Q: The target is a DUF6879 domain-containing protein from Pseudonocardia.

Target sequence: MMTAAELRDFIREHFTETAFRLETLQQYEVASDGNDFGRYLRGEDAPTPERKGKWLQRLRDERDAGLYRHRVRIVTAPITDYTRFECEWGYAPNAEAGEDIRILDLSERDMPVVRYADEDFWLLDNEHAVSMHYGMAGEFLGASREPANIQALRNVRDVLWASAEPFSQWWARHPELHRDRRRAA

Starting minibinder: SDEEEQALGRAYKEFMAELGAEYPNFNVEHEKRMVFIYLEMKQLLRSGKLTLEEAIAELKKQMREVMQ

Backbone model:
């Protein structure tokens, strides 16, 4: 089972054209976020520039090199502060930097009945699959290669991508989720 | 089969949640050990060395033993 560092190296090796990520959980414990969730809750203006800036530059470099990074995030009601944080300080700037992000909001759309729709994974260059394993609190436990079932993973990617809405459209339609609107209410 | 692997995956997730509720000391190190058990059972199911029923039974047995 791969550690986070081994997974990062694996993605770097096998992401030469496309990378797809399915995110199915409502909470992730992300060590690289540092204190940013707490800072977000306290009303601070921006994420930690040193960490976020390096990531955004990587996304821009990927886009400029013709690499296609995309993801679907499945969300359920009620939308938590953590999900608002991910949207406002994560997905919004990532999308501007070149990540193609779609939301499947299950309060607005039905979940397609398809294998793997409830599992976190990466699919790299349409041929290399990695299952992501999380604890109940959203802690990353490790990743494992999925050498079989690649066609099923391509299928769930295509089905969920078609069912999901572009993040910028979804986020704009939900001003009540934005931190400024919640403060004014 | 695909259906069998999905059933094993559901059994794993459900039983992990059950153990998490049952044991106050449940933690991430237990969960890491349980992932290895799940991946082993999945491989035994794929290779035909265990039936689905046998794989689920052995999965639950070994996951509970993690808490002992």
């Amino acid at each position: 089972m791969m550690t986070a560092a081994e997974l990062r190296d694996f993605i770097r090796e096998h992401f030469t054209e496309t990378a797809f990520r399915l995110e199915t959980l409502q909470q992730y414990e992300v060590a690289s976020d540092g204190n940013d969730f707490g800072r977000y809750l306290r009303g601070e203006d921006a994420p930690t520039p040193e960490r976020k800036g390096k990531w955004l530059q990587r996304l821009r470099d990927e886009r400029d090199a013709g690499l296609y990074r995309h993801r679907v995030r499945i969300v359920t009601a009620p939308i938590t502060d953590y999900t608002r944080f991910e949207c406002e300080w994560g997905y919004a700037p990532n999308a501007e930097a070149g990540e193609d992000i779609r939301i499947l909001d299950l309060s607005e759309r039905d979940m397609p009945v398809v294998r793997y729709a409830d599992e976190d994974f990466w699919l790299l260059d349409n041929e290399h699959a990695v299952s992501m394993h999380y604890g109940m609190a959203g802690e990353f436990l490790g990743a494992s290669r999925e050498p079989a079932n690649i066609q099923a993973l391509r299928n769930v990617r295509d089905v969920l991508w078609a069912s999901a809405e572009p993040f910028s459209q979804w986020w704009a339609r939900h001003p009540e989720l934005h931190r400024d609107r919640r403060r004014a209410a | 089969s695909d259906e069998e692997e999905q059933a094993l995956g559901r059994a794993y997730k459900e039983f992990m949640a059950e153990l998490g509720a049952e044991y106050p000391n449940f933690n991430v190190e237990h969960e890491k050990r349980m992932v290895f058990i799940y991946l082993e059972m999945k491989q035994l199911l794929r290779s035909g060395k265990l039936t689905l029923e046998e794989a689920i039974a052995e999965l639950k047995k070994q996951m509970r033993e993690v808490m002992q």

A: All structures and binding outcomes here are computed predictions, not measurements.

Q: What does E31→K, on the binder's second helix, do in the first step?

A: It scores far below the starting design, which remains the incumbent. E31 rests against the target's G135 and L141 and hydrogen-bonds to the backbone of M136. Lysine might seem a good match for the target's nearby E139, but the variant has no reliable predicted placement, so its contacts cannot be read.

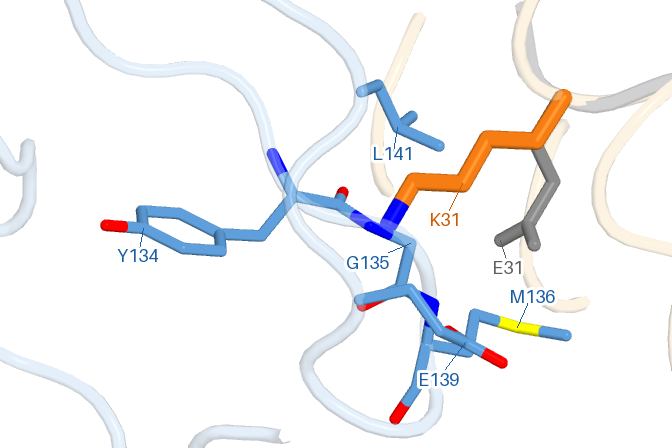
E31→K laid onto the earlier design's pose, with the old side chain gray, the new one orange, and target Y134, G135, M136, E139 and L141 blue. Each close-up shows one of several predicted models, with close polar atoms joined by dashes; the text counts only contacts that most of the models share.

Q: What about F36→E, on the same helix?

A: Predicted affinity increases greatly, and this becomes the incumbent. Both side chains lie against the target's M1, while binder K13 loses a hydrogen bond to the backbone of target D118. These contacts do not explain the gain; perhaps the site is exposed enough to suit a charged group better than an aromatic ring.

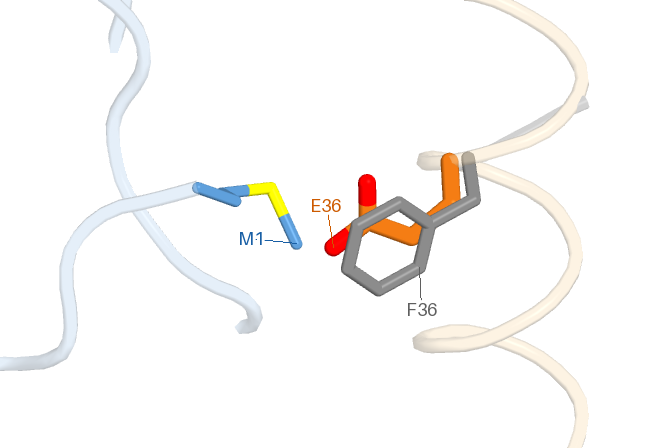
F36→E beside target M1.

Q: With E36 in place, how does E31→K fare?

A: It underperforms the new incumbent in silico by a wide margin. Glutamate has the same contacts as before, including the bond to the target's M136 backbone, whereas the lysine variant again cannot be placed with confidence.

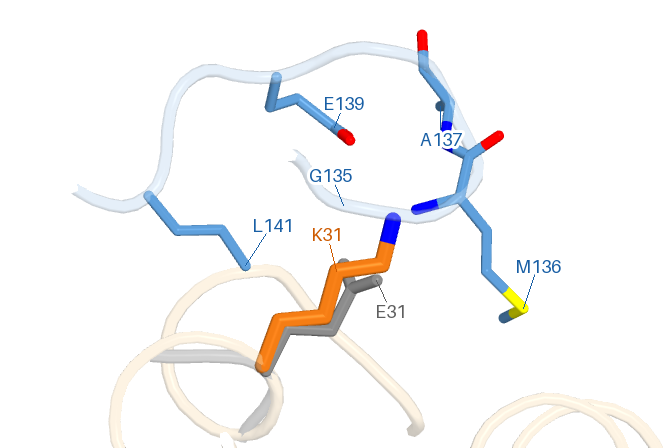
E31→K laid onto the earlier design's pose, with target G135, M136, A137, E139 and L141.

Q: And E5→S, on the first helix?

A: That mutation scores below the incumbent. E5 forms a salt bridge with the target's R115 and a hydrogen bond with its N149, while the short, neutral serine holds no lasting contact, which probably accounts for the drop. Elsewhere, binder M16 gains contact with target M136, and binder L39 loses contact with target S144.

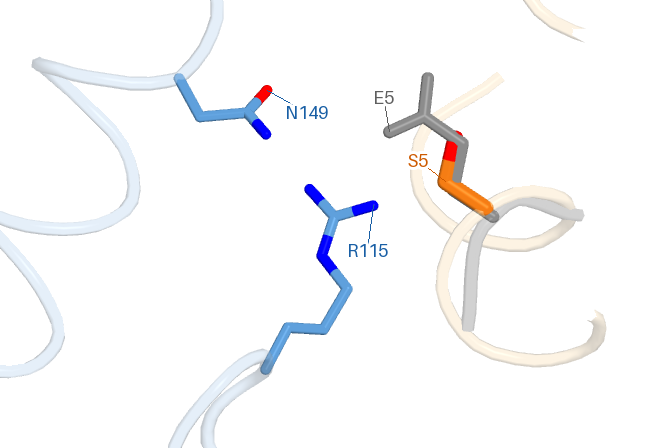
E5→S with target R115 and N149.

Q: What happens with F26→L, in the binder's loop?

A: It outperforms the incumbent in silico and is carried forward alongside E36. Phenylalanine sits against the target's M136, which leucine only grazes. However, binder M16 now meets M136, binder K13 forms a salt bridge with target D118, and E36 hydrogen-bonds to the backbone of target M1, although binder V35 loses contact with target L141. The smaller loop residue may let the helices settle more favorably.

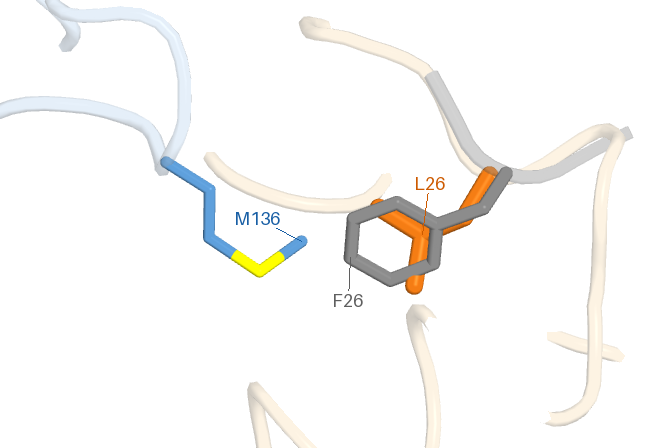
F26→L next to target M136.

Q: How does M16→F, on the first helix, compare?

A: It scores about level with the incumbent, so methionine stays. Either side chain leans on the target's M136, suggesting that both supply adequate hydrophobic contact and the ring adds little.

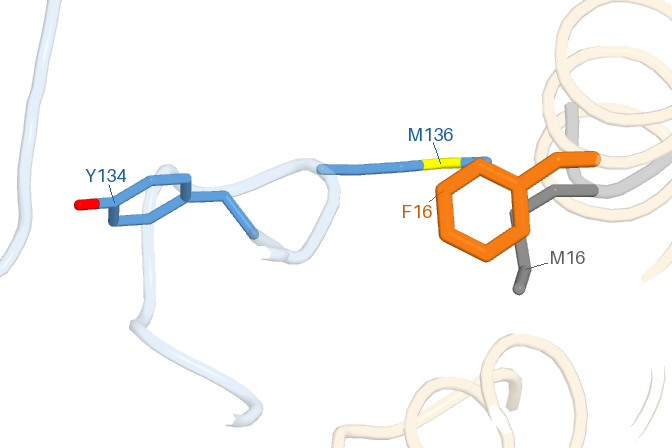
M16→F with target Y134 and M136.

Q: What does R46→E do on the second helix?

A: Predicted affinity decreases, and the mutation is dropped. R46 makes a salt bridge with the target's E146. Glutamate replaces that pairing with two neighboring negative charges, a likely source of the loss.

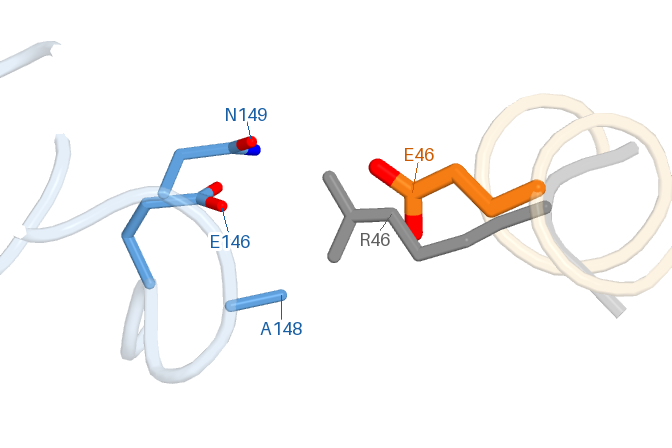
R46→E near target E146, A148 and N149.

Q: What comes of E31→Q?

A: Predicted affinity is essentially unchanged, and E31 is retained. Glutamine keeps the hydrogen bond to the target's M136 backbone and the contact with L141, while losing the G135 contact and the like-charge pairing with E139. Binder K13 gains a bond to the backbone of target D118, and binder V35 regains target L141. The hydrogen bond at position 31 thus seems to matter more than the charge.

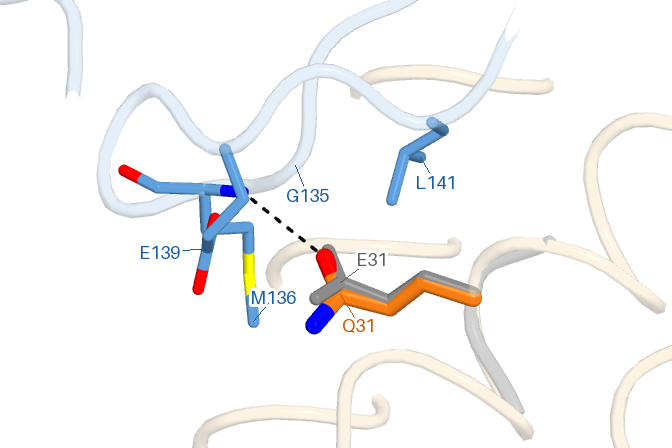
E31→Q among target G135, M136, E139 and L141.

Q: How does L39→Q, on the second helix, turn out?

A: This step scores far below the incumbent. Leucine nestles against the target's M1 and S144, but glutamine only brushes H133 and S144, and binder E36 loses its hydrogen bond to the M1 backbone. A nonpolar side chain here probably both fills the interface and helps hold M1 in position.

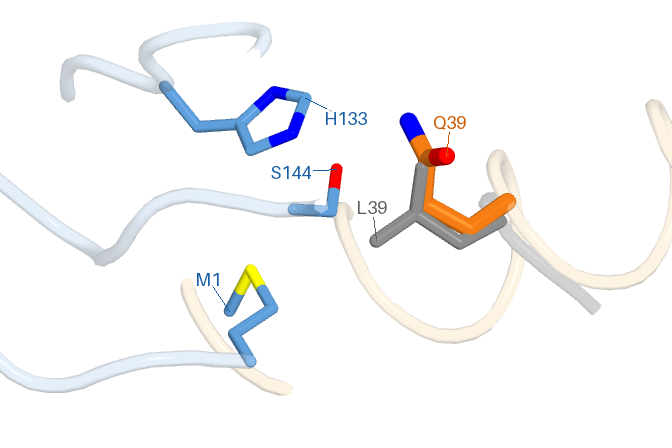
L39→Q with target M1, H133 and S144.

Q: And E31→K, now that the binder has both L26 and E36?

A: Predicted affinity again decreases sharply, with no dependable binding arrangement. Unlike glutamate and glutamine, lysine's charged side chain cannot accept a hydrogen bond, so it may be unable to engage the target's M136 backbone in the same way.

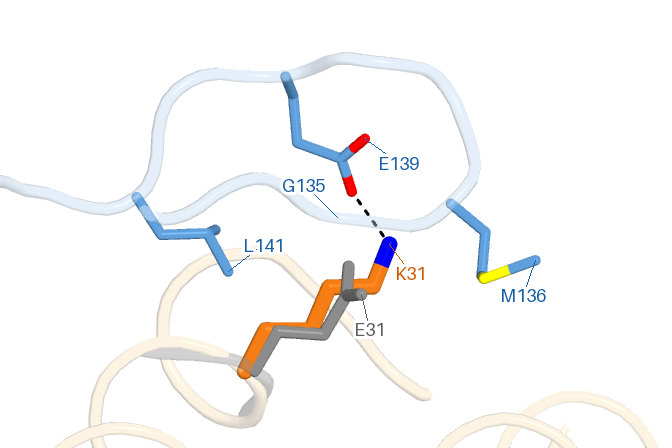
E31→K with target G135, M136, E139 and L141.

Q: What is the effect of R46→K?

A: The variant underperforms in silico, so arginine stays. Although lysine is also positive, it makes no salt bridge with the target's E146 and only skims A148. Together with the glutamate result, this suggests that the pairing depends on arginine's reach and broad guanidinium group as well as its charge.

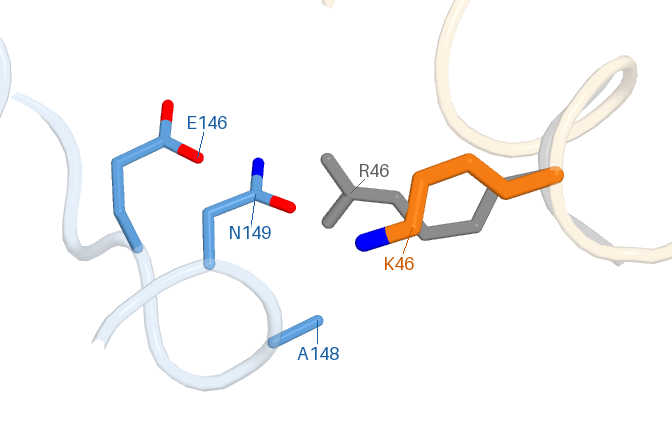
R46→K near target E146, A148 and N149.

Q: What about D2→Y, at the start of the first helix?

A: It scores about the same as the incumbent and is not adopted. Aspartate lies against the target's R115 and forms a salt bridge with it; tyrosine rests on target N149 and A152 instead. Binder E3 takes up a salt bridge with R115, while binder E5 loses its own and sits near the like-charged target E146. The gains and losses may cancel.

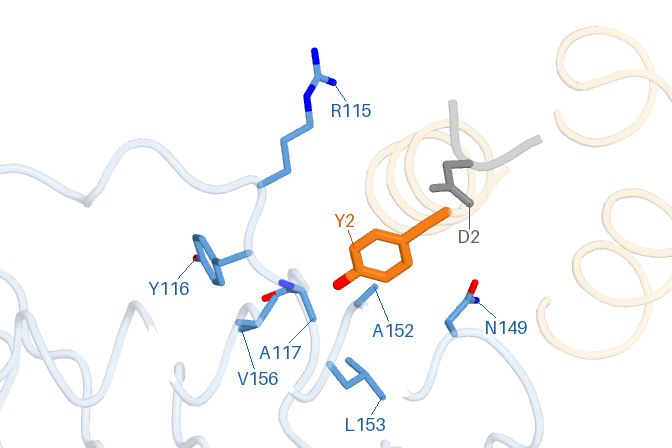
D2→Y with target R115, Y116, A117, N149, A152, L153 and V156.

Q: How does V35→Q fare on the second helix?

A: It underperforms heavily in silico. Valine contacts the target's M1 and H133. Glutamine keeps both, reaches target L141 and hydrogen-bonds to H133, which binder L39 now touches too. The added contacts do not explain the loss, though burying a larger, polar group may cost more than the hydrogen bond returns.

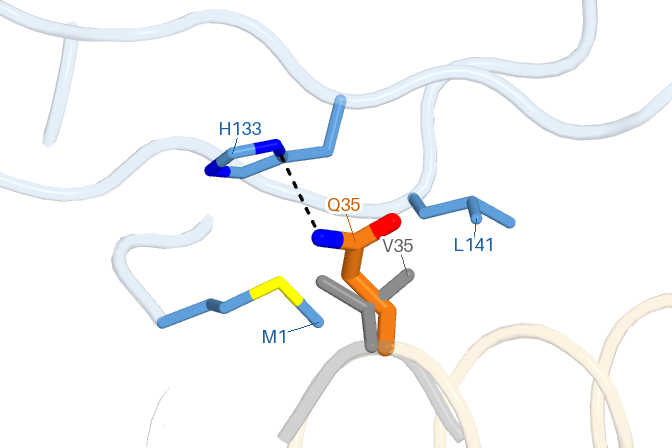
V35→Q among target M1, H133 and L141.

Q: And K32→E, one turn earlier?

A: Predicted affinity decreases, leaving the incumbent in place. Both side chains lie against the target's L141, so the contacts offer no clear reason. Possibly a negative charge is unwelcome between the binder's own E31 and E36.

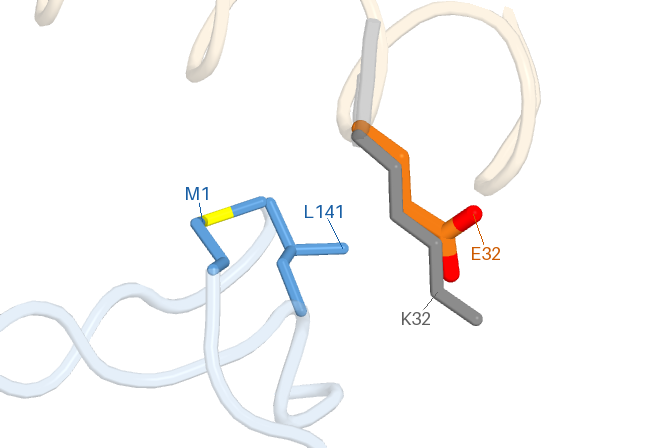
K32→E with target M1 and L141.

Q: What does K32→R do at that position?

A: It performs on a par with the incumbent in silico, and lysine is kept. Arginine exchanges packing against the target's L141 for a hydrogen bond to that residue's backbone. Since both basic residues score above glutamate, positive charge appears to suit this position.

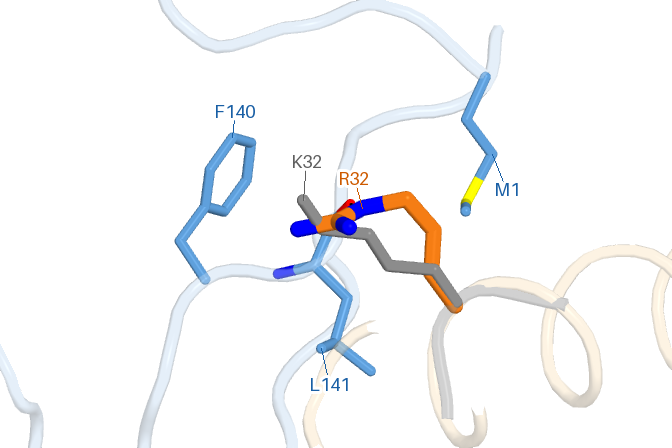
K32→R with target M1, F140 and L141.

Q: How does Q6→E, on the first helix, compare?

A: Predicted affinity holds steady, and Q6 remains. Glutamate rests against the target's R115 as glutamine does, without forming a salt bridge. Binder E5 gains a hydrogen bond to target N149 and binder R46 meets target A148, with no evident net benefit.

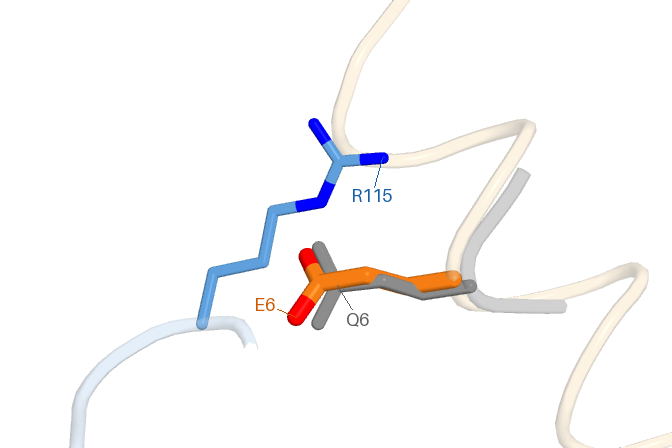
Q6→E beside target R115.

Q: What happens with E31→I?

A: It scores far below the incumbent and has no trustworthy placement on the target. Isoleucine is nonpolar and branched, and its side chain cannot reproduce glutamate's hydrogen bond to the target's M136 backbone. A need for an acceptor here would fit the results for lysine, glutamine and isoleucine alike.

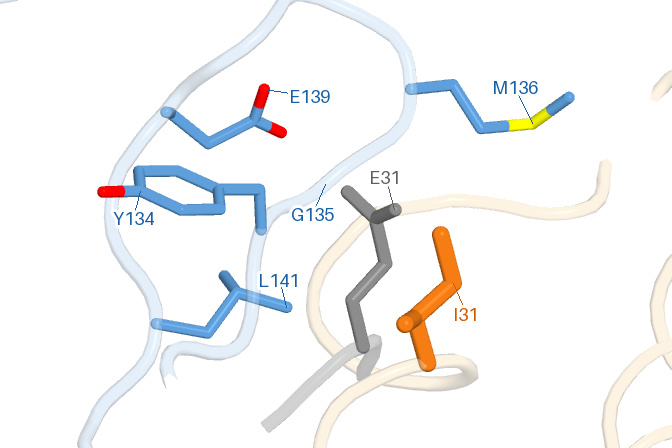
E31→I with target Y134, G135, M136, E139 and L141.

Q: Which design comes out best overall?

A: The incumbent carrying F36→E and F26→L. It scores far above the starting design, and its interface is predicted with confidence.

Final sequence: SDEEEQALGRAYKEFMAELGAEYPNLNVEHEKRMVEIYLEMKQLLRSGKLTLEEAIAELKKQMREVMQ

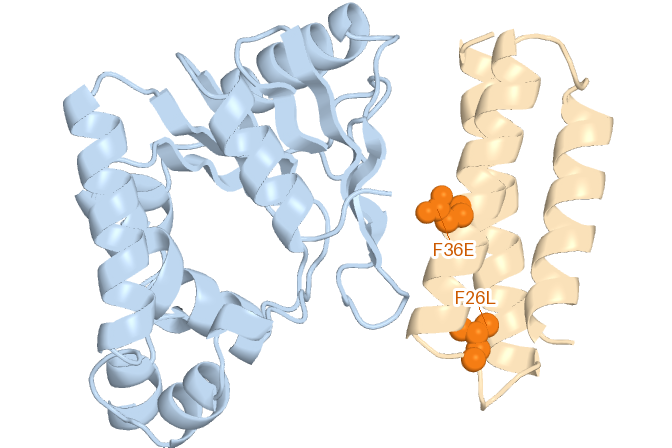
The whole final complex, with the target pale blue, the binder pale orange and the side chains that differ from the start as orange spheres.

Q: What does this target want from a binder?

A: The predictions favor a second helix with a hydrogen-bond acceptor at position 31, either glutamate or glutamine, facing the target's M136 backbone. Next to it they favor nonpolar side chains: V35 against the target's M1 and H133, and L39 against its M1 and S144. Lysine or isoleucine at 31, and glutamine at 35 or 39, bring the largest predicted losses.

Around that center, the predictions favor charged residues. Glutamate is much preferred to phenylalanine at 36, beside target M1. Binder E5 pairs with target R115 and binder R46 with target E146, and position 32 takes lysine or arginine. The modelled salt bridges from binder K13 to target D118 and from binder K42 to E146 may help, but no step tests them directly. In the loop, leucine is preferred to phenylalanine at 26, while positions 2, 6 and 16 each tolerate the one substitution tried.

For predicted affinity, also avoid serine at 5, glutamate at 32 or 46, and even the conservative lysine at 46. What the predictions favor is a side chain whose polarity and reach suit its site, which is not always the one that makes more contacts.